# Side-chain substitutions in a minibinder against RPABC3

The target was RPABC3, a subunit shared by RNA polymerases I, II and III. Its site lay mostly on β-strands and neighbouring loops, mixing aromatic and aliphatic side chains with charged groups and exposed backbone.

Target sequence: MSRSTATSSAGPTGDAILLSENFSINSIDSQKYDRVSRITGSNPDVKFHLDIAHDLYPMQPGETIELVLASTLKLDGSSDIGEAKQGWRDIDEMPTLADAYEYVCYGKIYRFEEAGVDSIKAYISFGGLLLYLEGSAKKLTTLKHEYVYLLVKKV

Starting minibinder, 86 residues: GKYIMYAITIEVDDIDEARELVEILKDMGFDANNIPEGGVVNINAPKTPEEAKKLFEEILEVGEKLLEEGKVKSVSLEETVIEVKR

The predicted pose of the binder on its target:
């Protein structure tokens, strides 16, 4: 608000964010594996299943989370690759999207399906922690992408 | 802080084959899963890189036959960094 970002800079940050939704946590299945729980959650437009490192970041049914999938952590929306040539100093001076979130990891969208006229299924792996999303194509069509950050915080 | 988790990821062509592979790996004692109808089978690995590499070599022996049969596209050892803050 105190910055002039509302007029010129908001677009690049918006372009970096592929999905930003609040979800209610519906259930948690911890019986599958020691360190990982599979949670399910939903909102009116989208539902998900997510494998989380539950011992590191516990979740419980009834909680609401903000879940973001982003193509870059840079707040101006630019690619992470281009900044490597100048070294680390320029990167250190800029805050990242991850600064606002509690649980962050990086993964690959390995399957993207249209499931009817207005519905999409997306399948993401964060180094073996799997995320499944199903819902409104209007919200999920941006997930025609290869790599993505997952950012989560409790609301 | 930052935490490292390791997994062995097996990409398969067919969703039904992924389900079958998960059950075979579980019967062999591996911590395997797939989500829900995906073509990726995941095997959770120990937290140390040495133990993860040893498990990867073991899984490669299992996967070698399946690769020869064309049912498995790839087997990879994956590392993910999880950043957790409060």
């Amino acid at each position: 608000m105190s910055r002039s970002t509302a007029t010129s800079s908001a677009g690049p940050t918006g372009d970096a964010i592929l999905l930003s939704e609040n979800f209610s946590i519906n259930s948690i299945d911890s019986q599958k594996y020691d360190r990982v729980s599979r949670i399910t959650g939903s909102n009116p437009d989208v539902k998900f299943h997510l494998d989380i490192a539950h011992d590191l970041y516990p979740m419980q049914p009834g909680e609401t989370i903000e879940l973001v999938l982003a193509s870059t952590l840079k707040l101006d929306g630019s690619s992470d690759i281009g900044e490597a040539k100048q070294g680390w100093r320029d990167i250190d001076e800029m805050p990242t999207l991850a600064d606002a979130y509690e649980y962050v990891c990086y993964g690959k969208i390995y399957r993207f399906e249209e499931a009817g006229v207005d519905s999409i299924k997306a399948y993401i792996s964060f180094g073996g922690l799997l995320l499944y999303l199903e819902g409104s194509a209007k919200k999920l069509t941006t997930l025609k992408h290869e790599y993505v950050y997952l950012l989560v915080k409790k609301v | 802080g930052k935490y490292i988790m390791y997994a062995i990821t097996i990409e398969v062509d067919d969703i039904d084959e992924a389900r079958e592979l998960v059950e075979i790996l579980k019967d062999m004692g591996f911590d395997a899963n797939n989500i829900p109808e995906g073509g990726v089978v995941n095997i959770n690995a120990p937290k140390t890189p040495e133990e993860a590499k040893k498990l990867f070599e073991e899984i490669l022996e299992v996967g070698e036959k399946l690769l020869e049969e064309g049912k498995v596209k790839s087997v990879s050892l994956e590392e993910t960094v999880i950043e957790v803050k409060r």

All structures and outcomes here came from computed predictions of the interface, not from measurements of binding.

## The first and fourth strands and their surroundings

Trial 1, A7S+D31L+N33D+I82T, was predicted to be severely damaging relative to the starting design, the initial running best. Binder Ile82, on the fourth strand, had rested against target Tyr103, and binder Asp31, in a loop, against target Tyr33. The binder's Ala7 and Asn33, on the first and second strands, had made only glancing contact. The variant could not be placed reliably on the target. A smaller, more polar threonine may have suited the aromatic ring poorly, but the four effects could not be separated.

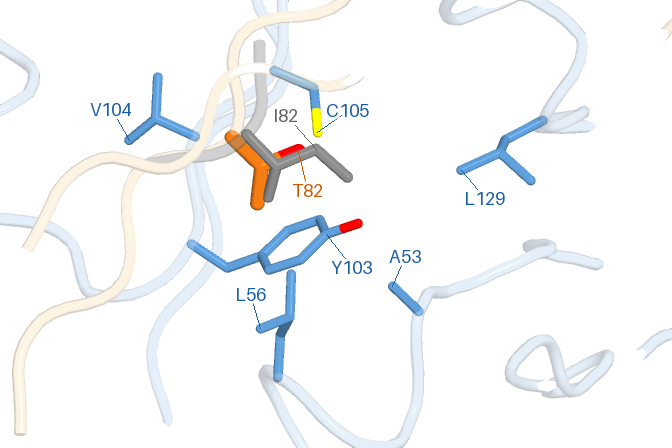
I82T near target Tyr103, Val104 and Leu129, with the old side chain in gray, the new one in orange and target residues in blue. Only one of the repeated predictions is pictured each time, with dashes for its possible hydrogen bonds; the text counts only contacts that most of the models share.

Trial 2, A7V+I82R, came out far behind in the prediction. No dependable complex emerged, so only the old contacts offered clues. Arginine put a long, charged side chain where isoleucine had met target Tyr103, while valine added branching close to target Gly127 and Gly128. Either could have disturbed the fit.

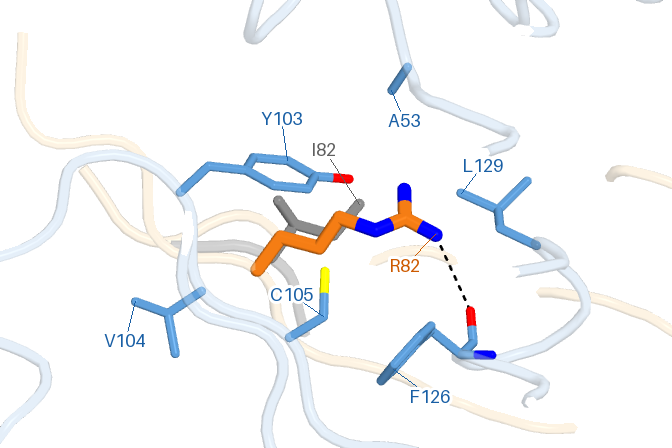
I82R beside target Tyr103, Cys105 and Phe126.

Trial 3, A7M+T9N+I35V+K47L, was expected to be a weaker binder. Binder Ile35, on the second strand, had contacted target Arg38, His49, Leu130, Leu131 and Tyr132. The binder's loop residue Lys47 had lain along target Arg35 and formed a salt bridge with target Asp55, while its Ala7 and Thr9 had grazed target Gly128. Valine shortened a well-connected side chain and leucine removed a paired charge, although the uncertain binding geometry left both explanations tentative.

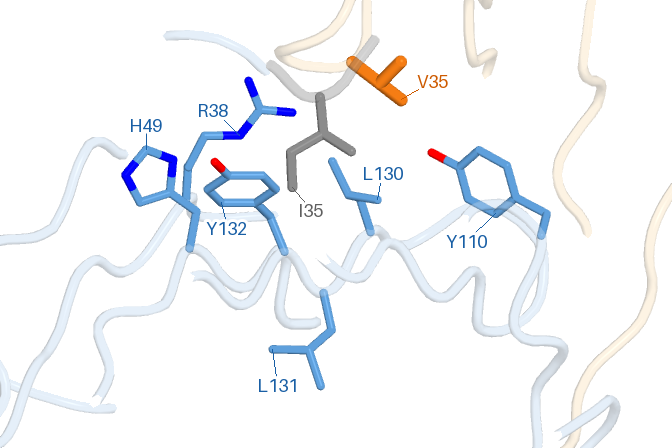
I35V among target Arg38, His49, Leu130 and Tyr132.

With V40Y+I82Y, trial 4 was predicted to bind much more weakly. Binder Val40, on the third strand, had touched target Tyr110, much as binder Ile82 had touched target Tyr103. Aromatic rings can stack favourably, but they need room and a suitable angle. The model found no convincing arrangement, perhaps because one or both new rings did not fit.

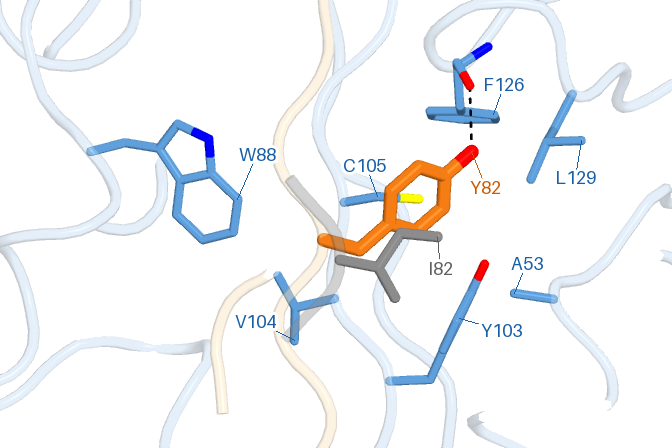
I82Y with target Trp88, Tyr103 and Phe126.

Trial 5, D31M+G38V, was predicted to be tolerated, with no clear gain. In the binder's loops, Met31 kept the contact with target Tyr33 and added target Asp34, while Val38 settled against target Arg111 and Tyr123, which glycine had only brushed. Elsewhere, binder Asn42 lost its hydrogen bond to the backbone of target Gly128, and binder Glu78 left target Gly127. Gains and losses may have cancelled, and the pair was not kept.

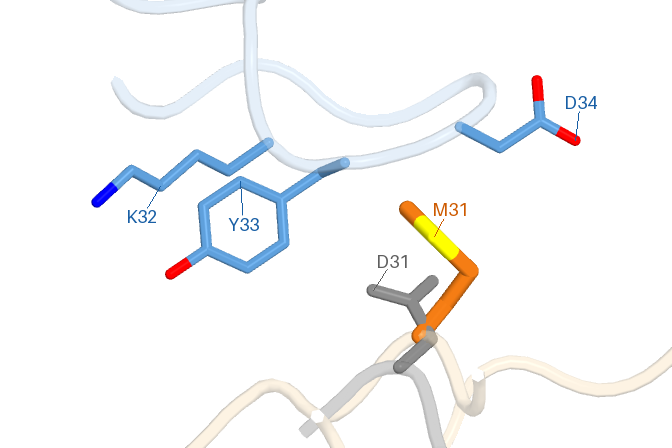
D31M next to target Lys32, Tyr33 and Asp34.

Trial 6, A7L+I82G, fell far behind the running best in the prediction. Glycine removed the side chain that had met target Tyr103, and it generally favours strands poorly. Leucine added bulk near target Gly127 and Gly128. Without a trustworthy model of the complex, lost packing, a looser strand and crowding all remained plausible.

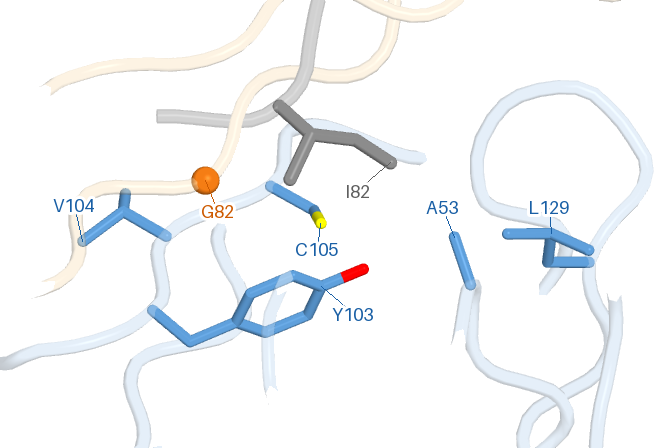
I82G near target Ala53, Tyr103 and Leu129.

## The target's aromatic patch and exposed backbone

Trial 7, V40E+E78D, was predicted to be damaging. Binder Glu40 still contacted target Tyr110, and binder Asp78 still lay against target Gly127, so the local contacts did not explain the decline. Placing a carboxylate against a ring may have carried a desolvation cost. Binder Arg86 also came close to target Lys154, a potentially repulsive pairing.

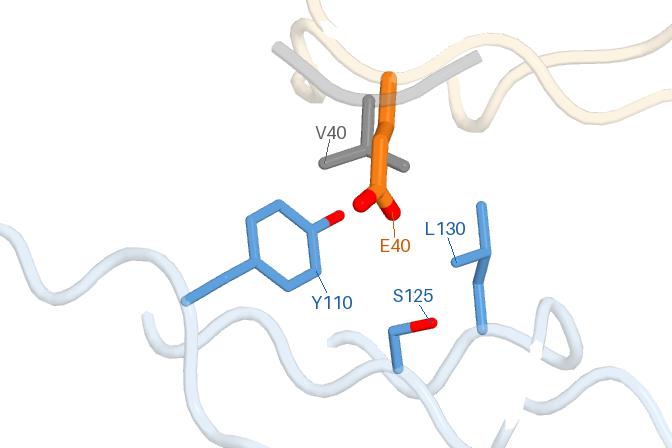
V40E beside target Tyr110, Ser125 and Leu130.

Trial 8, D31L+I35M, came out about level in the prediction and was not adopted. Binder Met35 retained isoleucine's partners except target His49, suggesting that a flexible hydrophobic side chain could serve there. Binder Leu31 gave up target Tyr33 and only skimmed target Lys32. Binder Asn44 picked up that tyrosine, and binder Glu78 gained a hydrogen bond to the backbone of target Gly128, but binder Ala45 lost its backbone hydrogen bond to target Arg35.

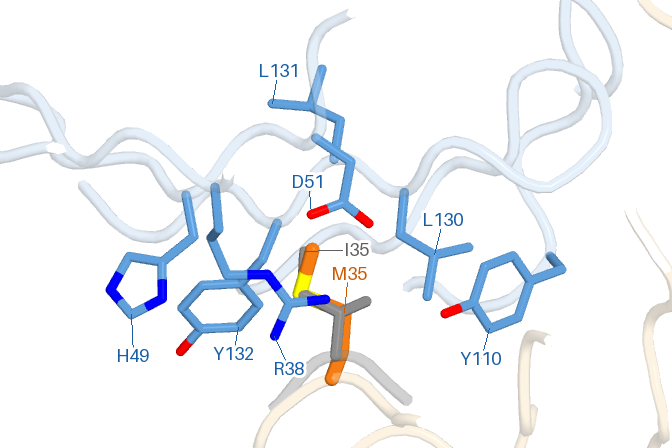
I35M among target Arg38, Leu130, Leu131 and Tyr132.

In trial 9, I15M+K26T+E83Q+V84P gave what was expected to be a far weaker binder. On the binder's first helix, Ile15 had contacted target Arg111 and Lys26 had just reached target Tyr33. On its fourth strand, Glu83 had paired backbone to backbone with target Val104, while Val84 made only light contacts. Proline lacks an amide hydrogen and restricts the backbone, so it may have distorted the adjacent pairing. No reliable complex was available to confirm this.

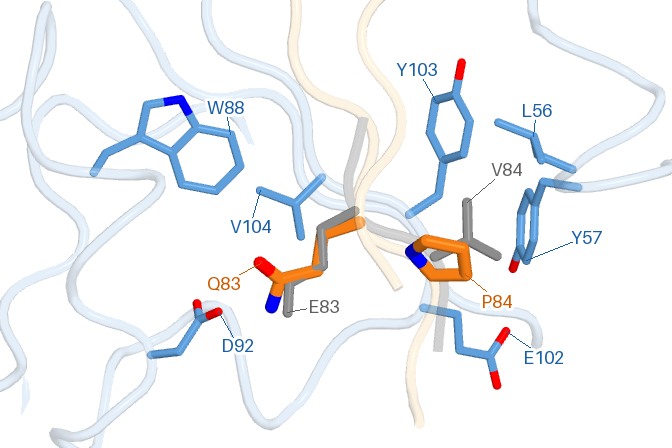
E83Q+V84P alongside target Glu102, Tyr103 and Val104.

Trial 10, I35L+A45N, left predicted binding essentially unchanged. Binder Leu35 kept only target Arg38 and Leu130, and binder Asn45 lost the backbone hydrogen bond to target Arg35. A new hydrogen bond from binder Thr80 to the backbone of target Tyr106 may have compensated. The running best stayed as it was.

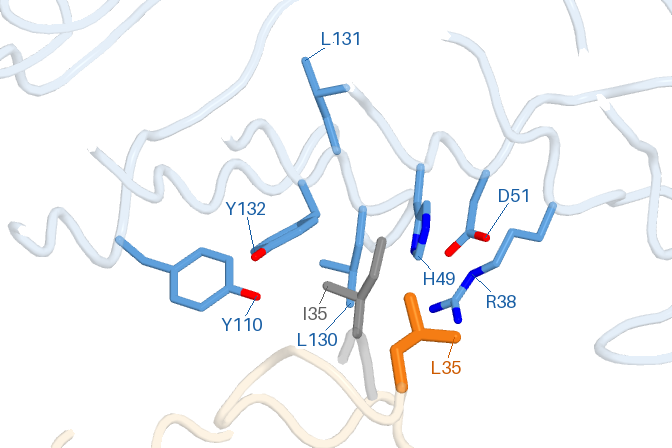
I35L with target Arg38, His49 and Leu130.

Trial 11, A7S+A45E+K47P+E78D, was predicted to bind more weakly. Its position on the target was unresolved. Proline could not reproduce the salt bridge between binder Lys47 and target Asp55, and might have reshaped the loop in which binder Ala45 bonded to target Arg35. The other two substitutions, both near target Gly127, could also have contributed.

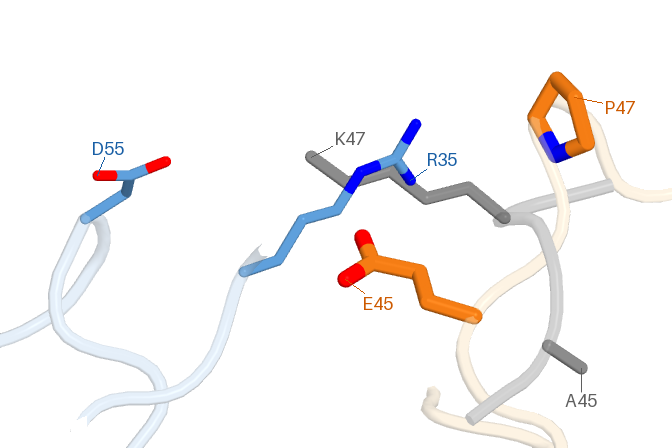
K47P+A45E near target Arg35 and Asp55.

Trial 12, I15P+E17A+N34Q+P36S, came out behind in the prediction. Binder Pro15 lost the contact with target Arg111 and may have strained its helix, while position 17 had no lasting contact before or after. Binder Gln34 lacked the earlier backbone hydrogen bond to target Arg38, and binder Ser36 traded packing against target Tyr132 for a faint touch on target Tyr123. Binder Ala45 also released target Arg35. New contacts from binder Thr80 and Val84 to target Tyr106 and Tyr103, respectively, apparently did not make up the difference.

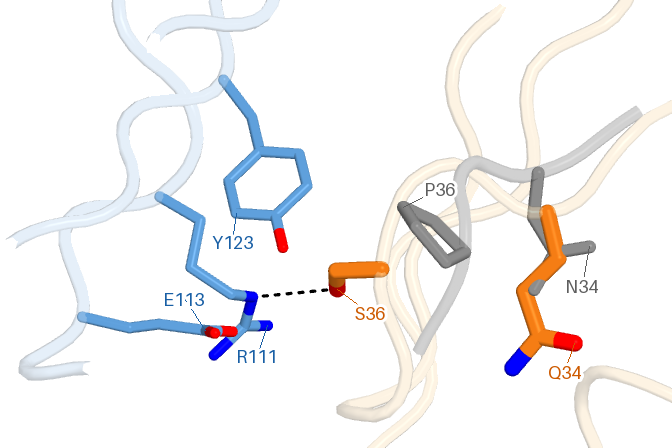
P36S+N34Q near target Arg111, Glu113 and Tyr123, with the old binder superimposed on the new pose.

## The target's glycine turn and flanking strands

Trial 13, N42T+N44F, was predicted to be strongly advantageous. On the binder's third strand, Asn44 had scarcely reached target Arg35 and Val36, whereas Phe44 nestled against target Tyr33, Val36, Gly128 and Leu129. Binder Thr42 preserved asparagine's packing and hydrogen bond at target Gly128 and added a backbone hydrogen bond to target Tyr33.

Nearby, binder Glu37 gained target Tyr123 and binder Val40 gained target Leu130. Binder Thr80 exchanged packing against target Phe126 for a hydrogen bond to the backbone of target Gly127. The phenyl ring plausibly covered an underused hydrophobic patch, though neither substitution was tested alone. Both were carried forward in the new running best.

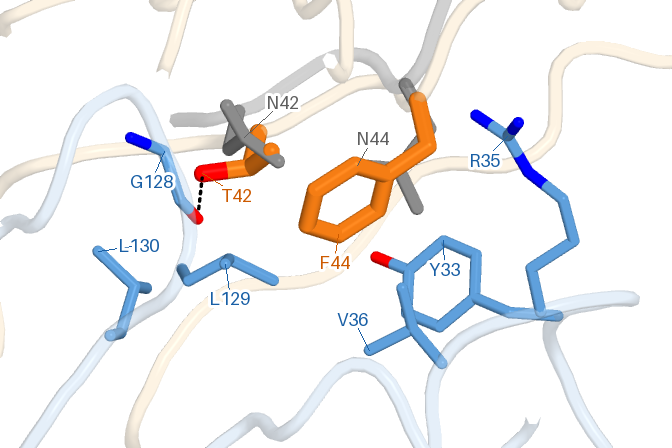
N44F+N42T with target Tyr33, Val36, Gly128 and Leu129.

Trial 14, Y3A+A7I+G39Y+K85Q, was predicted to be highly damaging against that design and was discarded. Binder Gln85 kept the backbone pairing with target Glu102, but replaced the salt bridge to target Asp99 with hydrogen bonds to the backbone of target Ala98 and Tyr101. Binder Ala3 still touched target Leu56, with a much smaller side chain. Binder Ile7 pressed against target Gly128 and Leu129, and binder Tyr39 reached target Arg111, which binder Ile15 lost. The binder's Asp31 and Asn33 also lost interactions with target Tyr33. With contacts gained as well as lost, no single cause stood out.

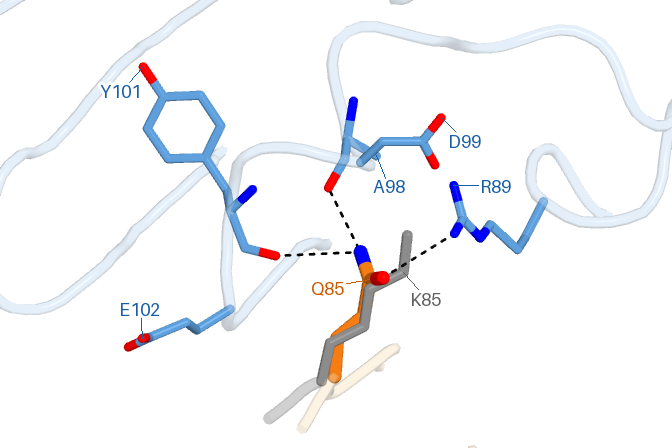
K85Q beside target Ala98, Asp99, Tyr101 and Glu102.

Trial 15, N34A+I35L+G38A+V40I, was predicted to bind much more tightly and became the running best. Binder Ala34 retained the backbone hydrogen bond to target Arg38, and binder Ala38 rested against target Tyr123, which glycine had hardly reached. Binder Leu35 kept target Tyr123 and Leu130 but released Leu131 and Tyr132, while binder Ile40 kept target Tyr110 but not Leu130.

Elsewhere, binder Met5 gained target Val36 and Leu129, binder Asn33 shifted from target Tyr33 to Arg38, and binder Ile15 left target Arg111. The combination may have seated the binder better, but the contacts did not clearly account for so large a gain or single out one substitution.

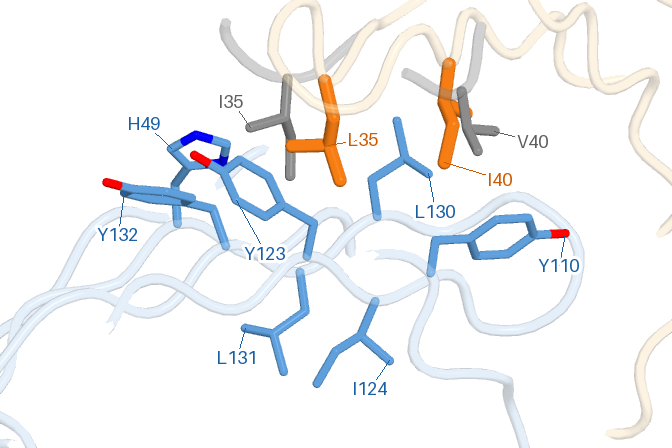
I35L+V40I among target Tyr110, Tyr123 and Leu130.

## The whole interface

The best design overall carried N34A+I35L+G38A+V40I+N42T+N44F and came out far ahead of the start in the prediction, with a confidently modelled interface.

Final sequence: GKYIMYAITIEVDDIDEARELVEILKDMGFDANALPEAGIVTIFAPKTPEEAKKLFEEILEVGEKLLEEGKVKSVSLEETVIEVKR

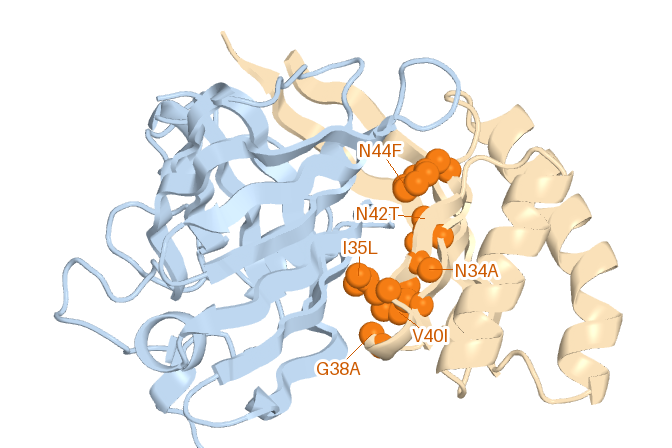
The final complex, with the target in pale blue, the binder in pale orange and side chains that differ from the start as orange spheres.

The predictions favoured a binder with an aromatic ring at position 44, against target Val36 and Leu129, together with a small hydrogen-bonding side chain at 42 facing target Gly128. Over target Tyr110, Tyr123 and Leu130, they favoured medium aliphatic residues at binder positions 35 and 40, accompanied by alanines at 34 and 38. On the binder's fourth strand, they favoured keeping Ile82 against target Leu56 and Tyr103, with positions 83 and 85 paired to the backbone of target Val104 and Glu102.

The binder changes to avoid were inferred only from combinations: replacing Ile82, enlarging Ala7, putting glutamate or tyrosine at 40, removing Lys47 or Lys85, and introducing proline at 15, 47 or 84. Overall, the predictions favoured well-fitted hydrophobic side chains around intact backbone hydrogen bonds.